Editing a minibinder against archaeal nascent polypeptide-associated complex protein

Target sequence: MPSISPRKMRRLQDRMLKKMGLAMEELSDVDKVIILTSSKRIEILNPTVTKFVLQQGQDIYQVIGTTKIEEIEEVEEIEIPEEDIMLVSQQVGCDYETAKKALESTGGDIAQAILLLKRRPV

Starting binder: SNPFVFIFADPNNPPVYIPSPEEQEELRKAKTPVERLRLAAKYILEKTEYKDHKLVKELYEKLQ

Structure prediction before any mutation:
């Protein structure tokens, strides 16, 4: 007995979706998905993205991939060079994450980040 | 318009639905995107904060 090919299975799904008033589109050229909420930055890398379009122009995105979640407390969108983070960490004697957060808080200003961190009790 | 329901590999809270580790396992077993959408709708409706979500309810009923 012949098995259903992937192409024929897709046709059957499309017919069923159309009967339900849904459309499905796979977005194969997506490198990453970034979701910004008030408290979180969610990054999904190398995702498989499927878009479902409902009646009334409502869209649903199914996103499957490697997920990285970061908490957002102070948001300053600045690229911070790795060497600057290491410099602050070395000067203050703190770990990488602490130095990175201080630099983000000061908008990438090394001097201000060092001052910020040195005011903290050890 | 601004209708969003997201299905992701990791659990998290609204406004984006991120399945629990157990729900992730079941979603990975699904063979088609439509099957995953049905499961996601089921799981979203089981959450107290989304149990009365009109869009997800209608979607789940249509996918039965």
């Amino acid at each position: 007995m012949p098995s259903i090919s992937p192409r024929k299975m897709r046709r059957l799904q499309d017919r069923m979706l159309k009967k339900m008033g849904l459309a499905m589109e796979e977005l194969s050229d997506v490198d990453k998905v970034i979701i910004l909420t008030s408290s979180k930055r969610i990054e999904i890398l190398n995702p498989t993205v499927t878009k479902f379009v409902l009646q009334q122009g409502q869209d649903i995105y199914q996103v499957i991939g490697t997920t990285k979640i970061e908490e957002i407390e102070e948001v300053e969108e600045i690229e911070i060079p790795e060497e600057d983070i290491m410099l602050v960490s070395q000067q203050v004697g703190c770990d990488y994450e602490t130095a990175k957060k201080a630099l983000e808080s000061t908008g990438g200003d090394i001097a201000q980040a060092i001052l910020l961190l040195k005011r903290r009790p050890v | 318009s601004n209708p969003f329901v997201f299905i992701f590999a990791d659990p998290n809270n609204p406004p984006v639905y991120i399945p629990s580790p157990e729900e992730q396992e079941e979603l990975r077993k699904a063979k088609t995107p439509v099957e995953r959408l049905r499961l996601a709708a089921k799981y979203i409706l089981e959450k107290t904060e989304y149990k009365d979500h009109k869009l997800v309810k209608e979607l789940y009923e249509k996918l039965q």

Every structure and binding outcome described here is a prediction, with no laboratory measurement behind it.

Design 1 changed P to V at position 3, in the binder's first strand. Predicted affinity was essentially unchanged. Proline, which has no backbone NH, had made no lasting contact, whereas valine formed a backbone hydrogen bond with target G65 and touched target T67. That was not enough, and the starting binder remained the template for further edits.

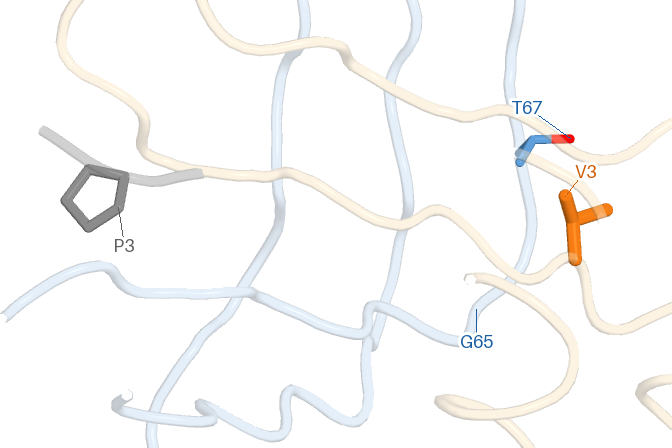
P to V at position 3 near target G65 and T67, with the old binder overlaid on the new pose, old side chain gray, new one orange and target residues blue. These views use one predicted model apiece and draw its polar contacts as dashes; the text goes by what most predictions agree on, which may be fewer bonds.

Design 2 tried P to N at position 3. The calculation favored it, and it became the template. Asparagine also paired its backbone with target G65, while binder L63 reached target L22. Since valine had made the same bond without benefit, a small polar side chain may suit this spot better.

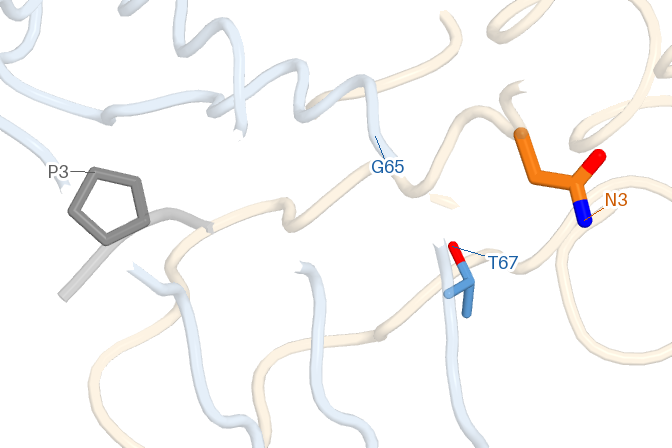
P to N at position 3 near target G65 and T67, with the old binder overlaid on the new pose.

Design 3 combined I to G at position 7, L to M at 37 and L to V at 63. It underperformed the template in silico. Glycine kept the first strand's backbone bond to target Y61 but lost isoleucine's hydrophobic contact with that residue and target I35. In the helices, binder V63 only grazed target L22, although binder M37 added target I60. The lost nonpolar surface probably outweighed the gains.

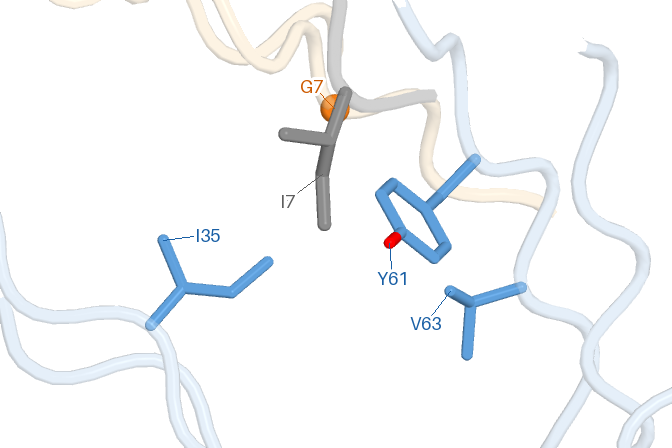
I to G at position 7, with target I35, Y61 and V63.

Design 4 changed F to Y at position 6, D to N at 10 and K to W at 62. It was a far poorer predicted binder. Binder F6 had rested against target Q62, while binder D10, in a loop, and K62, in the third helix, had only brushed the target. The new complex could not be modelled reliably, leaving the cause unknown.

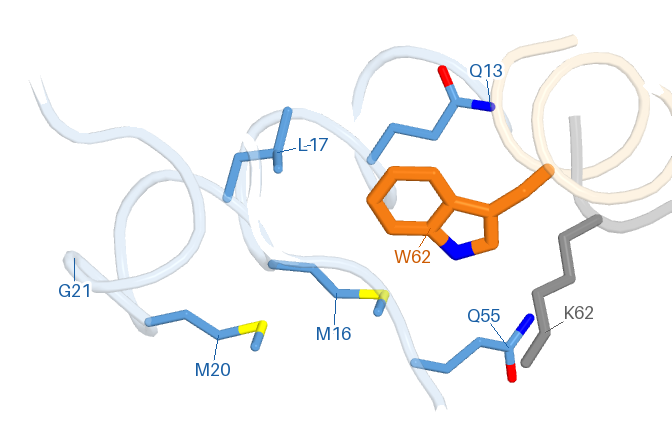
K to W at position 62, with target Q13, M16, L17, M20, G21 and Q55.

Design 5 introduced N to F at position 2, N to K at 3 and A to I at 9. Predicted affinity decreased. The edited residues kept their old contacts, and at opposite ends of the first strand binder K3 added target T67 and binder I9 added target Y61. These contacts do not explain the decline.

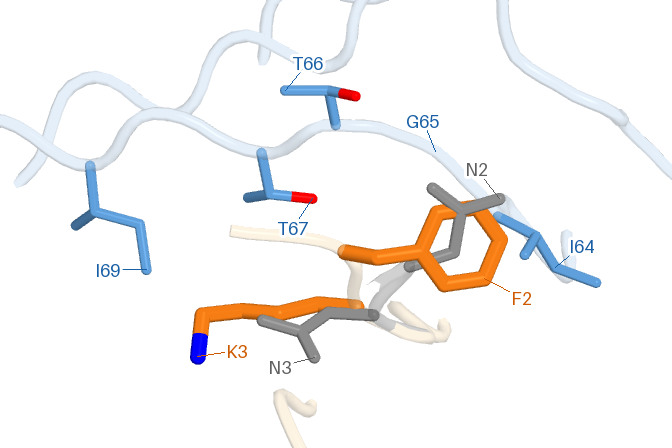
N to K at position 3 and N to F at 2, with target I64, G65, T66, T67 and I69.

Design 6 changed S to T at position 20, in a binder loop. The calculation rated it about level with the template, which was kept. Neither residue engaged the target consistently, and binder L63 losing its contact with target L22 had no evident cost.

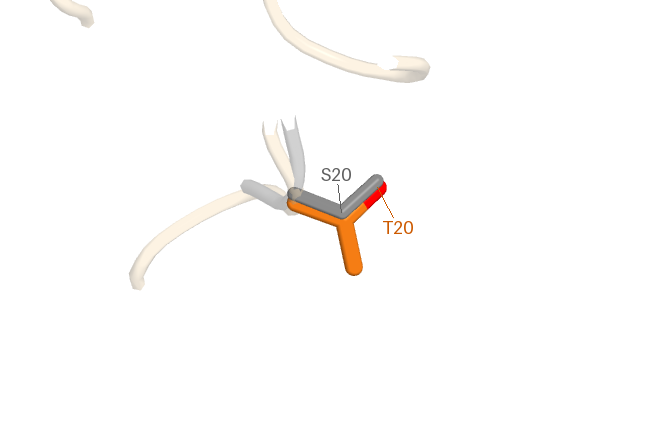
S to T at position 20, with no target residue near enough to draw.

Design 7 combined N to D at position 13, P to V at 15 and Q to N at 24. Predicted affinity increased greatly, and all three edits entered the template. These positions, in a loop, the second strand and the first helix, stayed clear of the target before and after. Elsewhere, binder P33 gained target F52, while binder R36 and L63 lost contacts. An indirect effect on the binder's shape is possible, but no single edit can be credited.

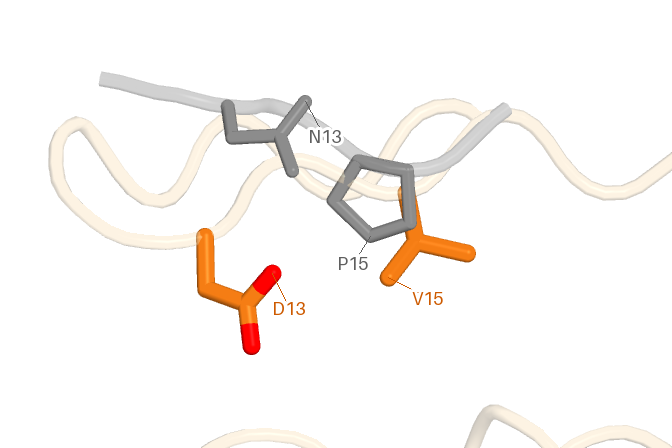
N to D at position 13 and P to V at 15, with no target residue near enough to draw.

Design 8 changed A to S at position 9, R to M at 36 and L to I at 55. The calculation disfavored it. Serine traded alanine's packing against target D59 for an extra hydrogen bond to its backbone, and methionine, in the second helix, settled against target Q62. However, binder I55, in the third helix, lost target L54, and binder F4 lost target Q62, which may have offset those additions.

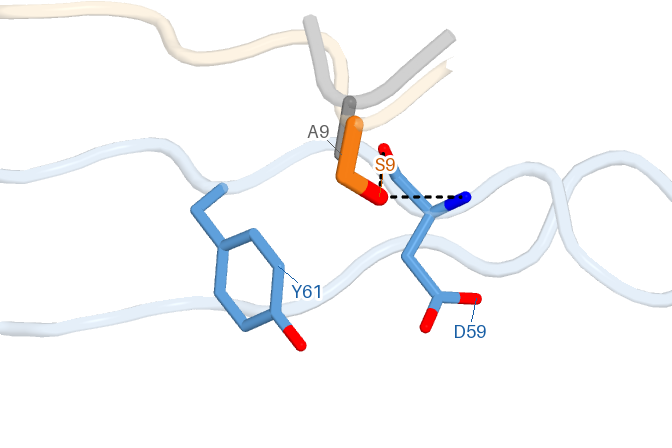
A to S at position 9, with target D59 and Y61.

Design 9 tried F to G at position 6, A to V at 9 and P to Y at 33. It badly underperformed in silico. The large tyrosine, in the second helix, reached target R10, Q13, D14 and L17. Meanwhile binder G6 and F4 lost target Q62, and binder V9 lost the backbone bond to target D59. New helix contacts apparently could not make up for a loosened strand.

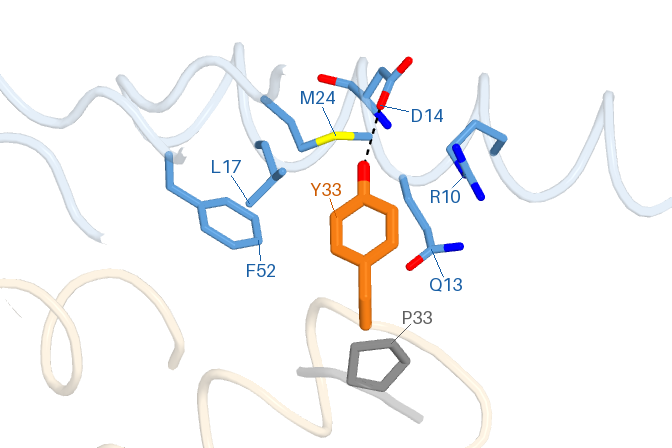
P to Y at position 33, with target R10, Q13, D14, L17, M24 and F52.

Design 10 changed only A to L at position 9. Predicted affinity held steady, and the template stayed. Leucine preserved the backbone bond to target D59 and extended to target Y61, so a larger side chain seemed to fit without helping.

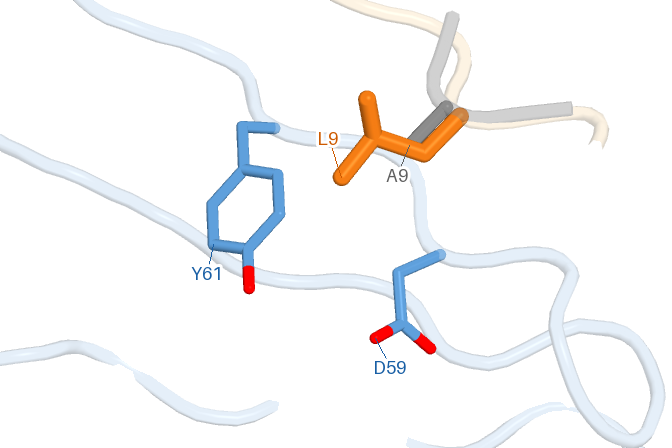
A to L at position 9, with target D59 and Y61.

Design 11 combined F to V at position 6, I to V at 7 and P to H at 33. It was a poorer predicted binder. Histidine added contact with target Q13, but binder V6 scarcely reached target Q62, and binder V7 no longer nestled against target I35 and Y61. As in design 3, shortening the side chain at 7 left only the backbone bond, a plausible part of the loss.

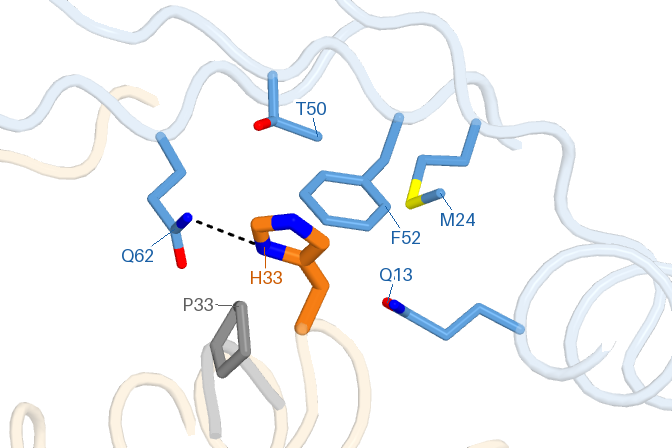
P to H at position 33, with target Q13, M24, T50, F52 and Q62.

Design 12 changed I to V at position 18, in the loop after the second strand. It tied with the template in silico and was not adopted. The shorter valine largely withdrew from target I42 and I69, suggesting that this hydrophobic contact contributed little.

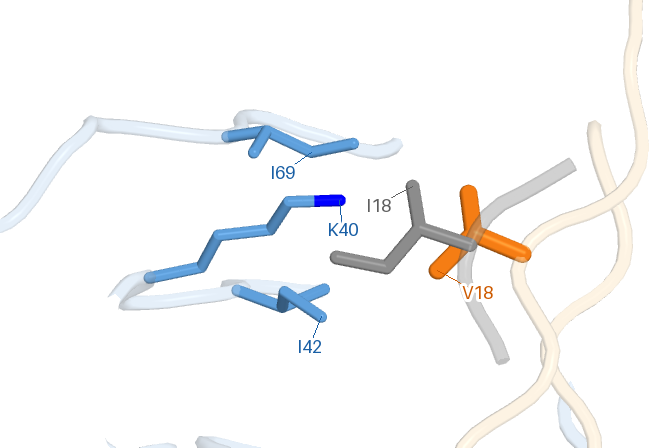
I to V at position 18, with target K40, I42 and I69.

Design 13 introduced N to M at position 2, N to F at 3 and F to L at 4. Predicted affinity fell sharply. Binder M2 lost target I64 and binder I18 lost target I69, but binder F3 added target T67, and binder L4 still met target Q62 and I64. Such modest shifts hardly account for the size of the drop.

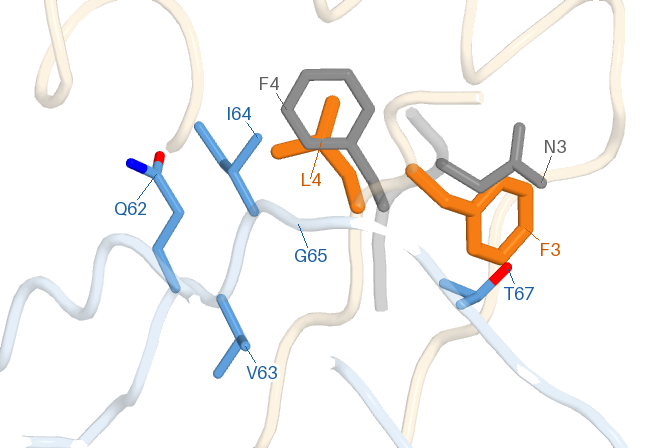
N to F at position 3 and F to L at 4, with target Q62, V63, I64, G65 and T67.

Design 14 changed A to Y at position 9, E to N at 58 and L to I at 59. It outperformed the template in silico and replaced it. In the third helix, binder I59 added target L22 to leucine's partners, target L54 and I60, while position 58 stayed out of contact. Binder Y9 kept only the backbone bond to target D59, and neighboring D10 gained a hydrogen bond to target Q58. Binder L55 and P33 lost contacts. A better fit of isoleucine to the hydrophobic patch is plausible, but it was never tested alone.

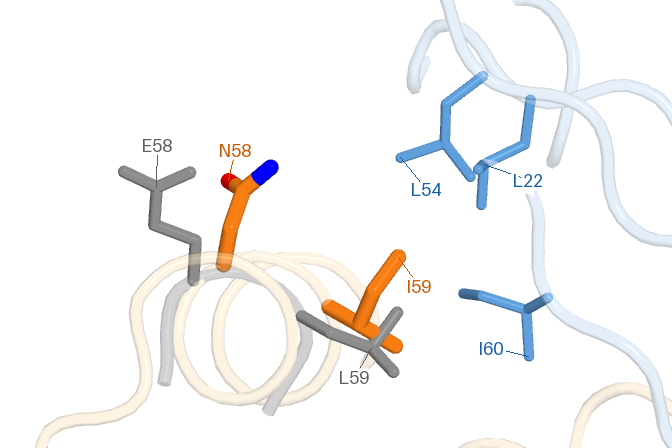
L to I at position 59 and E to N at 58, with target L22, L54 and I60.

Design 15 tried V to T at position 5, F to L at 6 and R to L at 36. It was disfavored by the calculation. All three positions kept their partners, so the contacts offer little explanation. Threonine did place a polar hydroxyl near hydrophobic target I44, and both leucines offered target Q62 smaller side chains, either of which might have hurt.

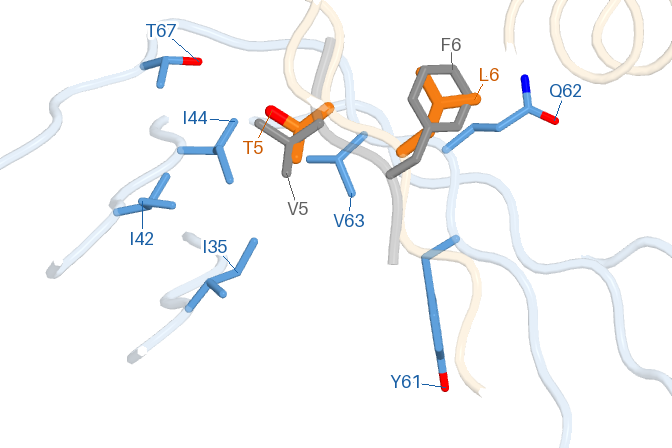
V to T at position 5 and F to L at 6, with target I35, I42, I44, Y61, Q62, V63 and T67.

Design 16 combined N to K at position 2, N to F at 3 and R to Q at 36. Predicted affinity decreased. Binder F3 kept the backbone bond to target G65, and binder Q36 swapped packing against target Q62 for a hydrogen bond. Binder K2 drew away from target I64 and G65, and binder K62 and L63 no longer rested on target M20, so both ends of the chain may have loosened.

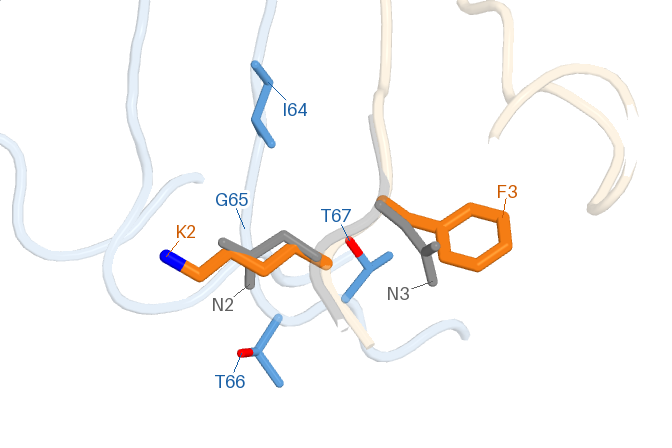
N to F at position 3 and N to K at 2, with target I64, G65, T66 and T67.

Design 17 changed N to V at position 3, Y to P at 9 and L to I at 55. The calculation strongly disfavored it. Binder P9, lacking a backbone NH, lost the bond to target D59, and this time binder V3 made none to target G65. Fraying at both ends of the strand probably outweighed binder I55 settling against target Q58.

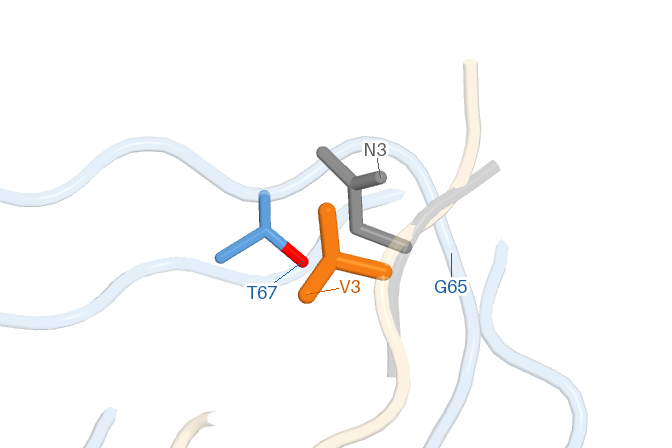
N to V at position 3, with target G65 and T67.

Design 18 changed only F to P at position 4. It underperformed in silico. The aromatic ring had spanned target Q62 and I64, whereas proline reached only I64. Binder N2 and N3 also lost hold of target G65, suggesting that proline distorted the start of the strand.

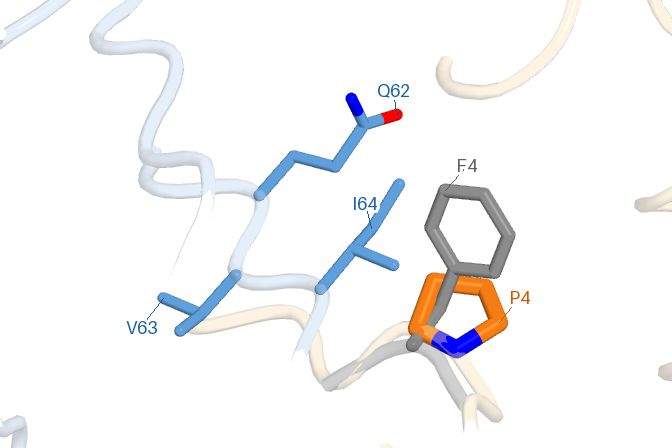
F to P at position 4, with target Q62, V63 and I64.

Design 19 introduced N to Y at position 3, F to N at 8 and D to E at 10. It was a much poorer predicted binder. Tyrosine added target T67, and glutamate kept the hydrogen bond to target Q58. Binder N8, however, gave up phenylalanine's contact with target I60. Putting a small polar group where a ring had covered a hydrophobic residue was a likely cost, though it was not isolated.

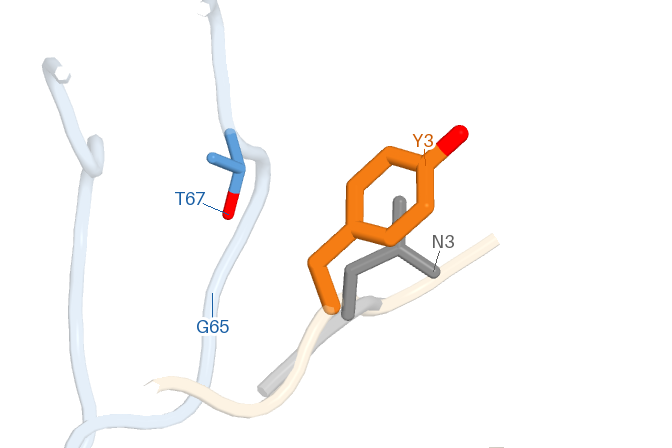
N to Y at position 3, with target G65 and T67.

Design 14 was the best overall, a far better predicted binder than the start, with a confidently modelled interface. It carried N3, Y9, D13, V15, N24, N58 and I59 from designs 2, 7 and 14.

Final binder: SNNFVFIFYDPNDPVVYIPSPEENEELRKAKTPVERLRLAAKYILEKTEYKDHKLVKNIYEKLQ

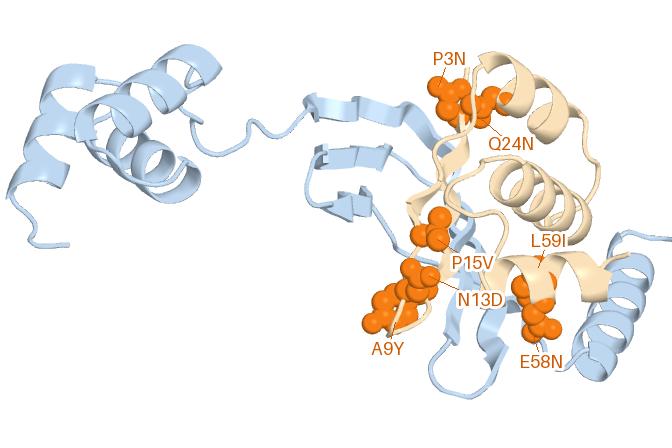
The whole final complex, with the target pale blue, the binder pale orange and side chains that differ from the start as orange spheres.

Against this target, the predictions favor a strand whose backbone pairs through binder positions 3, 5, 7 and 9 with target G65, V63, Y61 and D59. They favor small, polar asparagine at 3 and hydrophobic side chains along the rest: phenylalanine at 4, 6 and 8 against target I64, Q62 and I60, valine at 5 against target I44, and isoleucine at 7 against target I35 and Y61. Position 9 accepted alanine, leucine or tyrosine. In the helices, the favored design placed nonpolar P33, V34, L37, I59 and L63 over target M24, L17, F52, L54, I60, L22 and M20.

The calculations argue against proline in the pairing strand, smaller or more polar replacements at binder positions 4 to 8, and bulky residues at 3, although most of that evidence came from combined edits. Extra contacts alone were a poor guide, and the largest predicted gain came from edits that lay away from the target.